The target was a GIY-YIG nuclease family protein from Bacteroidota, possibly a single domain of it: MYFAYVIQCINFPDYFYKGHCENLEVRLKQHNSLKTKSNKHYAPFRIVYFEPFDTRDQAILKEKYWKTGAGRRYLQKILITVP

The starting binder was an antibody Fv: VH: QVQLVQSGAEVKKPGSSVKVSCKASGGSFYTRAVGWVRQAPGQGLEWVGSVLAILDITNYARKFQGRVTITADKSSNIAYMELTSLRFEDTAVYYCARALHNYLIGDDLGIAGPLDVWGQGTTVTVSS VL: QSALTQPPSASGSPGQSVTISCTGTYNDIGRYNLVSWYQQHAGKVPKLMIFEVNRRPSGVPDRFSGSKSGNTASLTVSGLQAEDEADYYCSSPTDDDDADVFGGGTKLTVL

A model of the two together, with the target as the first chain:
């Protein structure tokens, strides 16, 4: 079982990180323990969205989609609506 | 493909409790939110609460806070809703349903999601 | 209170279009793009017709469409058929309970 996920910075709620993993709890713990170089300055994080997949390639493809302009607009539509 | 099968109808007295089960076949509850929705005779749909087992999150409608317990086993395909201190007004059909997507909303991570697979419903009748 | 307001009834003739409204507040429909619509025939379980304001699950015909503007969501049923006679419920997440809330339901009659 694989996951594509979206996490949100608790202290900077406009900051989101997209990734894939095999275990959501373990991966969130890694992000919150400052082991992820690209976003370590924004910990702590919370999971706000995820989708499960049978294969790693499917999870990677979903993550890549969320990193496109169209994928960003979709996530904006479903995760937050700014005042 | 995924089917939700609920436990049978129950007749209960006021002040007692009921525990309704919901079993998934052809799929799992672990990664998908399970919502509980009730419908009193001749009335609309009313959300009771939800559980998302993979994140160990449960939330309840304010109306039911303190009287309802919703659980799901991480290793099983069975979810439960228990409602205590039953009143005549709790007479309803209780549905379990699985979310198509898991949205986590608000600062308290409330579970939301469109309910795409529904159980057949469990009729709970509260009468003296 | 976070209840969503729907008209109690709506009607149309075969082949026409009917729109059912669902009005909430900024704390629900206004804030979230997560409106769902459910169809329920008498004696049956609810069926998801629309999610994320305007998306259709597989198997739902494209004559069912959804939209929202401000705090009001709409379900439009075009090319009305006898089988569309049912109760329709909207839903949205709400900040008031950090949870889902349903509308009161609309009975759609096909004349």
């Amino acid at each position: 079982m694989y996951f594509a996920y979206v996490i949100q910075c608790i202290n900077f709620p406009d900051y989101f990180y997209k990734g894939h993993c095999e275990n959501l709890e373990v991966r969130l713990k890694q992000h919150n323990s400052l082991k992820t170089k690209s976003n370590k300055h924004y910990a702590p994080f919370r999971i706000v969205y995820f989708e499960p997949f049978d294969t790693r390639d499917q999870a990677i493809l979903k993550e890549k989609y969320w990193k496109t302009g169209a994928g960003r607009r979709y996530l904006q539509k479903i995760l937050i609506t700014v005042p | 493909q995924v089917q939700l099968v609920q436990s049978g109808a129950e007749v209960k007295k006021p002040g007692s409790s009921v525990k309704v089960s919901c079993k998934a076949s052809g799929g799992s509850f672990y990664t998908r939110a399970v919502g509980w929705v009730r419908q009193a005779p001749g009335q609309g749909l009313e959300w009771v609460g939800s559980v998302l087992a993979i994140l160990d999150i449960t939330n309840y409608a304010r109306k039911f806070q303190g009287r309802v317990t919703i659980t799901a086993d991480k290793s099983s395909n069975i979810a439960y809703m228990e409602l205590t201190s039953l009143r005549f007004e709790d007479t309803a059909v209780y549905y379990c349903a699985r979310a198509l997507h898991n949205y986590l909303i608000g600062d308290d991570l409330g579970i939301a999601g469109p309910l795409d697979v529904w159980g057949q419903g469990t009729t709970v009748t509260v009468s003296s | 209170q976070s209840a969503l307001t729907q008209p109690p009834s709506a009607s149309g003739s075969p082949g026409q279009s009917v729109t059912i409204s669902c009005t909430g507040t900024y704390n629900d429909i206004g804030r979230y793009n997560l409106v769902s619509w459910y169809q329920q025939h008498a004696g049956k379980v609810p069926k998801l017709m629309i999610f994320e304001v305007n998306r259709r699950p597989s198997g739902v015909p494209d004559r069912f469409s959804g939209s929202k503007s401000g705090n009001t969501a709409s379900l439009t049923v075009s090319g009305l058929q006898a089988e569309d006679e049912a109760d329709y419920y909207c839903s949205s997440p709400t900040d008031d309970d950090d949870a889902d809330v349903f509308g009161g339901g609309t009975k759609l009659t096909v004349l």

The site centered on a target strand running from R46 to P52, flanked by F3 and by a helix carrying Y74, K77 and I78. The heavy chain covered the strand, and the light chain met the helix. Binder residues carry H: or L: for heavy or light chain, target residues have no prefix, and numbering is sequential along each chain. All structures and binding outcomes here were computed, not measured.

The first variant was H:L104I, in CDR-H3, where leucine rested against I47 and V48. The predicted verdict was neutral. Isoleucine touched the same residues, suggesting that this greasy patch accepted either shape. The starting design remained the current lead.

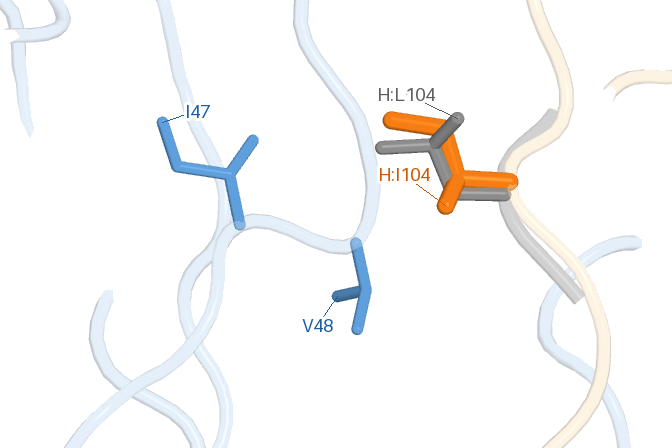
H:L104I beside I47 and V48, with the old side chain in gray, the new one in orange and target residues in blue. These views use one predicted model apiece and draw its polar contacts as dashes; a bond that most other predictions lack is treated as absent in the text.

Next came H:Y103F, H:G106A and L:G30F together. In CDR-H3, the tyrosine lay against Y49 and the glycine's backbone hydrogen-bonded to R46, while L:G30 in CDR-L1 had no steady contact. Against the target, this variant showed a loss in predicted affinity and was dropped. It had no reliable docked structure. Glycine permits backbone shapes that other residues resist, so either loop may have been strained, but no single replacement could be blamed.

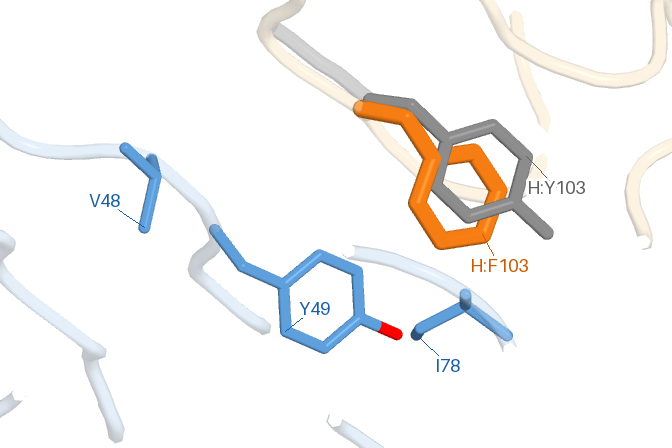
H:Y103F near V48, Y49 and I78.

In CDR-H1, H:T31V replaced a threonine sitting against F3 and P52. With this change, the binder was expected to bind better. Valine kept both contacts. It has nearly threonine's shape, with a methyl in place of the hydroxyl, which probably suited these nonpolar neighbors. This variant became the current lead.

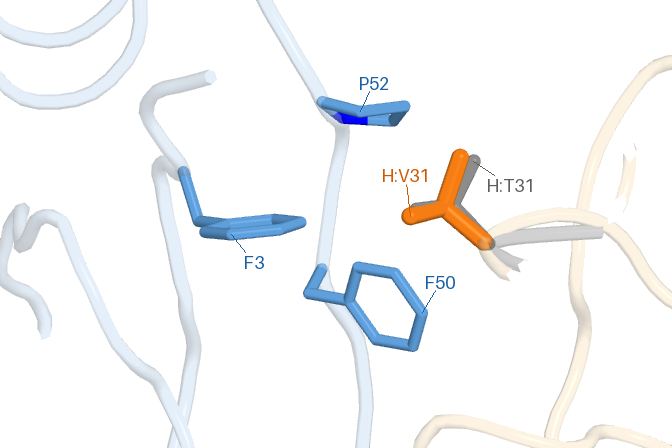
H:T31V with F3, F50 and P52.

The next variant combined H:R32Y, H:L104I and L:N54D. The CDR-H1 arginine only grazed P52, the leucine now touched V48, and the CDR-L2 asparagine just reached K77. Relative to the current lead, the trio was predicted to bind more strongly, and all three were kept.

Tyrosine settled against P52, and aspartate formed a salt bridge with K77. Isoleucine contacted I47, V48 and F50, with a backbone-to-backbone hydrogen bond to V48. Elsewhere, L:R31 reached T81 and L:R55 hydrogen-bonded to Y74, while H:D107 lost its backbone bond to R46. Since H:L104I had been neutral alone, the ring and the charge pair were plausible contributors, though neither was isolated here.

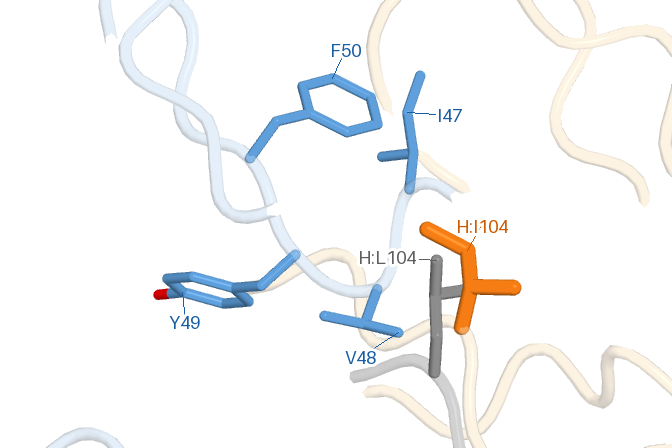
H:L104I alongside I47, V48, Y49 and F50.

H:D116G removed a CDR-H3 aspartate that had no steady target contact. Modelled binding held about level. Glycine made no contact either, so the charge appeared to matter little to the interface. The current lead was unchanged.

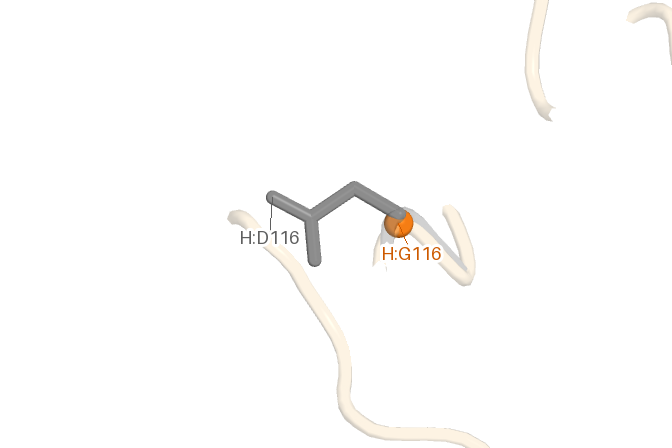
H:D116G, with no target residue close enough to draw.

Another variant brought together H:F29L and H:A33I in CDR-H1 with L:D100M in CDR-L3. None of the original residues consistently touched the target. The computed verdict was a gain, and this became the current lead. The new side chains also stayed off the target, and H:L55 lost its contact with F50. The contacts did not explain the gain, although altered packing within the antibody was one possibility.

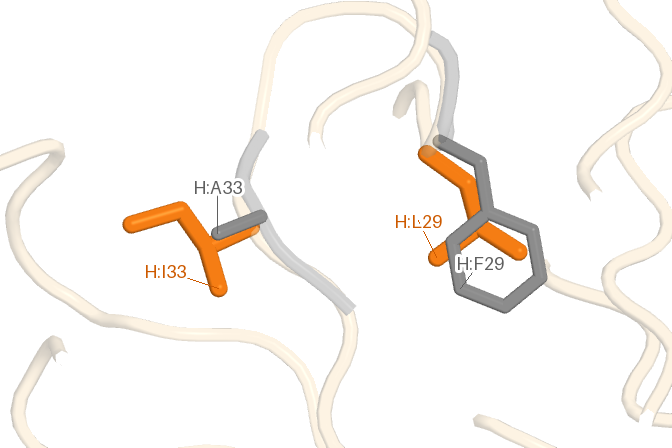
H:F29L and H:A33I, with no target residue within drawing range.

H:I54K, H:G106Q and L:N33E followed. The CDR-H2 isoleucine lay against F3 and F50, the glycine's backbone bonded to R46, and the CDR-L1 asparagine both touched K77 and hydrogen-bonded to its backbone. This variant showed a large loss in predicted affinity and was discarded. No dependable binding arrangement emerged. Lysine may have put a charge on an aromatic patch, and glutamate lacks asparagine's side-chain hydrogen bond donor, but their effects could not be separated from the glycine replacement.

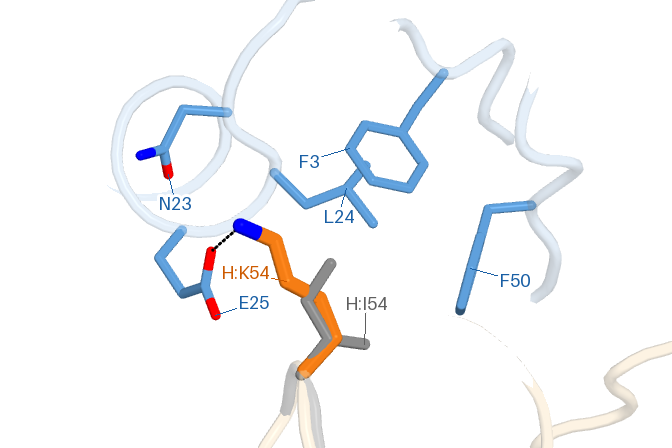
H:I54K near F3, N23, L24, E25 and F50.

H:Y32L replaced the tyrosine resting on P52. On taking leucine here, the binder was expected to bind far more weakly, so tyrosine stayed. Leucine still touched P52, so contact alone was apparently insufficient. A flat aromatic face stacks well on proline, something neither leucine nor the original arginine could offer.

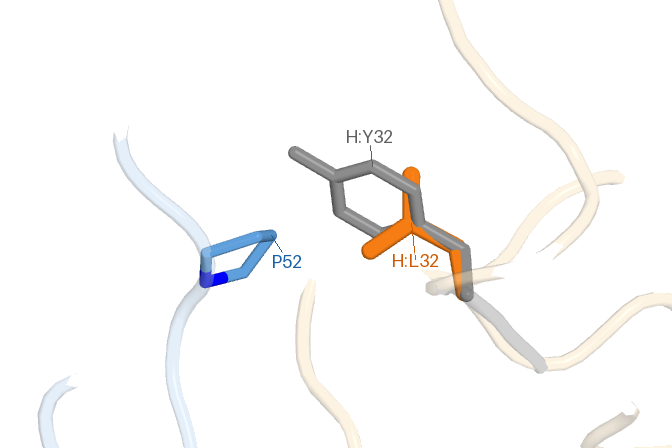
H:Y32L next to P52.

The next combination was H:N102F, H:G106Q and L:L34F. Beforehand, the CDR-H3 asparagine touched F50, the glycine bonded to R46, and the CDR-L1 leucine sat against I78. Compared with the current lead, this variant was predicted to bind much less tightly, and it was set aside.

H:F102 reached Y49 and F50, and L:F34 reached K77 and I78, but glutamine lost the R46 bond. Contacts appeared elsewhere with L24, F50 and I80, while H:H101 and H:Y103 lost their packing on Y49 and H:I104 left I47. The added bulk may have displaced CDR-H3 from its seat on the strand.

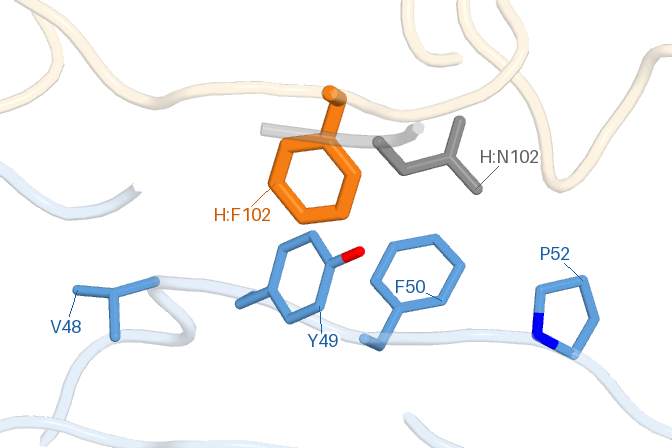
H:N102F among V48, Y49, F50 and P52.

L:L34F was then tried alone, again replacing the leucine against I78. Modelled binding worsened sharply, and leucine was retained. Phenylalanine still touched I78, but L:R31 lost T81. The rigid ring probably fitted this spot poorly and shifted the loop. This replacement could therefore have accounted for much of the preceding variant's predicted loss.

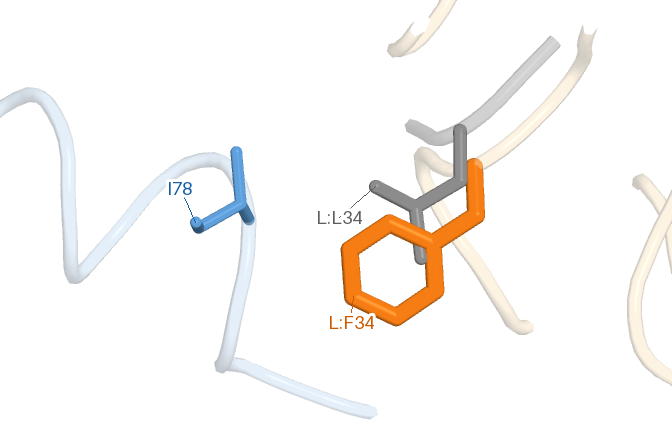
L:L34F beside I78.

H:N102S shortened the asparagine that lay against F50. The predicted verdict was a loss, leaving the current lead in place. Serine kept the F50 contact, but a salt bridge between H:D107 and R46 disappeared. Asparagine may have filled the space better or helped hold the loop's shape.

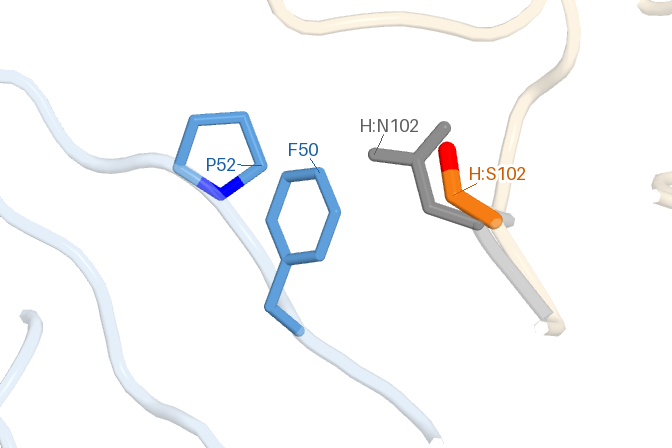
H:N102S with F50 and P52.

In CDR-L3, L:T94S removed a methyl group from a threonine with no steady target contact. This variant showed a gain in computed affinity and became the current lead. Serine did not reach the target either. However, the backbones of H:I104 and H:I105 now hydrogen-bonded to R46, replacing the H:G106 bond and the H:D107 salt bridge, and L:R55 packed against Y74. The smaller residue may have let neighboring loops resettle, an indirect and uncertain explanation.

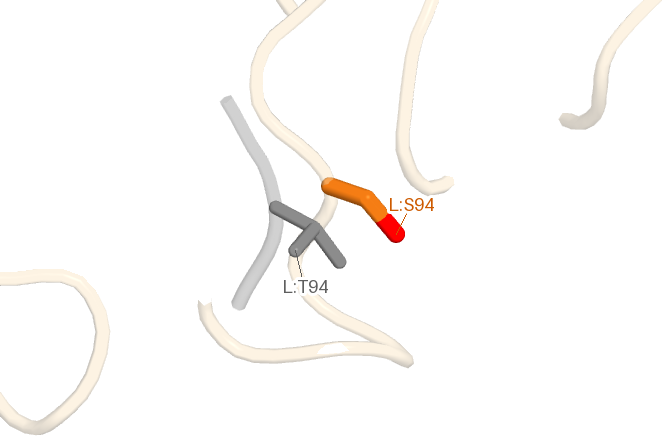
L:T94S, with no target residue near enough to show.

H:H101W, H:N102F and L:L34V were tested together. The CDR-H3 histidine lay against Y49 and hydrogen-bonded to Y49 and Y74, the asparagine touched F50, and the leucine touched I78. With all three replacements, the binder was expected to lose a great deal of affinity, and none was kept. Its placement on the target was uncertain. Adjacent large rings may have crowded CDR-H3, though the shorter valine could also have contributed.

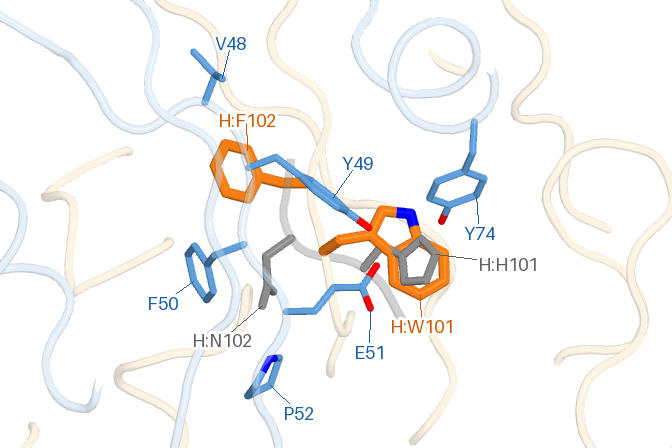
H:H101W and H:N102F near V48, Y49, F50, E51, P52 and Y74.

L:Y26F altered a CDR-L1 tyrosine that rested on P83 and hydrogen-bonded to the backbone of V82 and P83. The replacement was predicted to weaken binding and was not adopted. Phenylalanine made no steady contact, suggesting that the hydroxyl had tethered the ring to the target's tail.

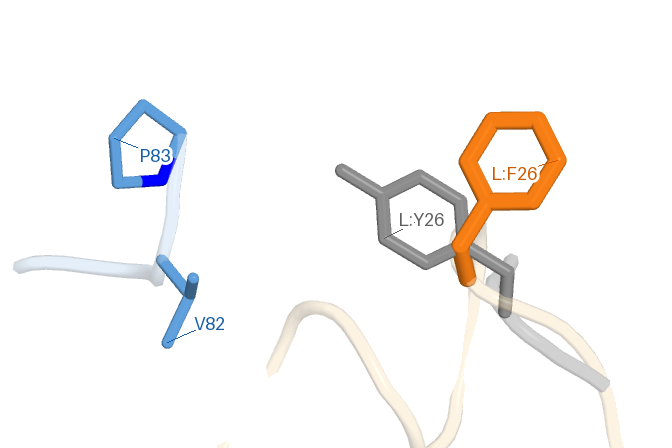
L:Y26F with V82 and P83.

H:H101V replaced the histidine linking Y49 and Y74. Modelled binding fell steeply, so histidine stayed. Valine only brushed Y49 and made neither hydrogen bond. H:Y103 gained a contact with I78, but H:I54 lost F50 and H:L55 lost E25. A compact polar ring seemed necessary to bridge the target's strand and helix.

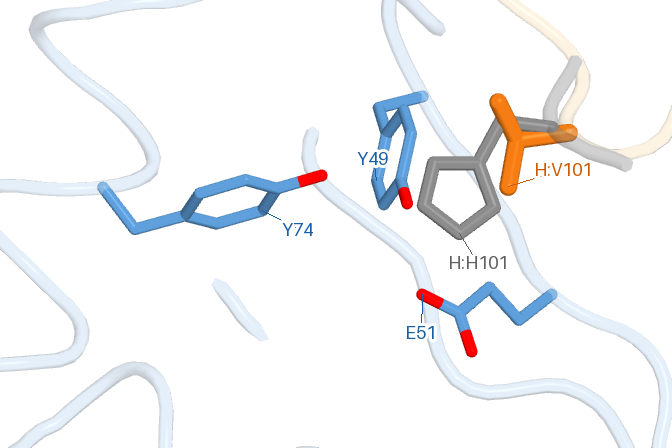
H:H101V near Y49, E51 and Y74.

The best design overall carried H:F29L, H:T31V, H:R32Y, H:A33I, H:L104I, L:N54D, L:T94S and L:D100M. It had a confidently modelled interface and was predicted to bind far better than the start.

Its sequence was: VH: QVQLVQSGAEVKKPGSSVKVSCKASGGSLYVYIVGWVRQAPGQGLEWVGSVLAILDITNYARKFQGRVTITADKSSNIAYMELTSLRFEDTAVYYCARALHNYIIGDDLGIAGPLDVWGQGTTVTVSS VL: QSALTQPPSASGSPGQSVTISCTGTYNDIGRYNLVSWYQQHAGKVPKLMIFEVDRRPSGVPDRFSGSKSGNTASLTVSGLQAEDEADYYCSSPSDDDDAMVFGGGTKLTVL

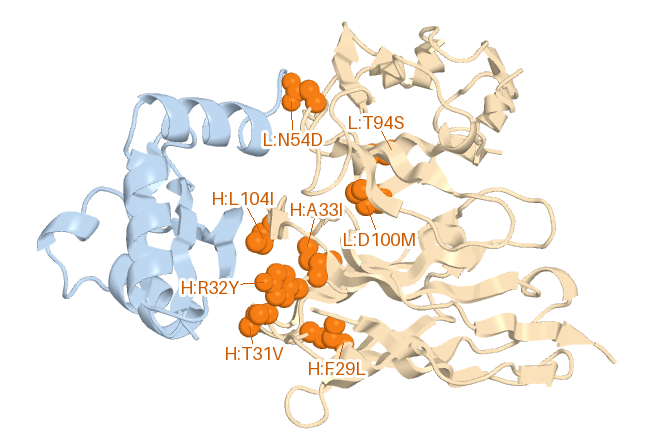
The whole final complex, with the target in pale blue, the binder in pale orange and side chains that differ from the start as orange spheres.

For this target, the predictions favored nonpolar cover over F3, F50 and P52, with valine at H:31, an aromatic ring at H:32 and aliphatic side chains in CDR-H2. Along the strand, they favored histidine at H:101 bonding to Y49 and Y74, asparagine over serine at H:102, and isoleucine or leucine at H:104, with CDR-H3 backbone bonds to R46 and V48. On the light chain, they favored leucine at L:34 against I78, a tyrosine hydroxyl at L:26 for the tail, and a small serine at L:94, off the interface. The best design also held Y74 with L:E52 and L:R55, and K77 with L:N33 and L:D54, though none of these was tested alone.

The changes to avoid, by these predictions, were a bulky ring at L:34, loss of the ring at H:32, and removal of the hydrogen-bonding groups at H:101 or L:26. A charge at H:54, phenylalanine at H:102 and replacements for H:G106 appeared only in losing combinations, which made them suspect without establishing their individual costs.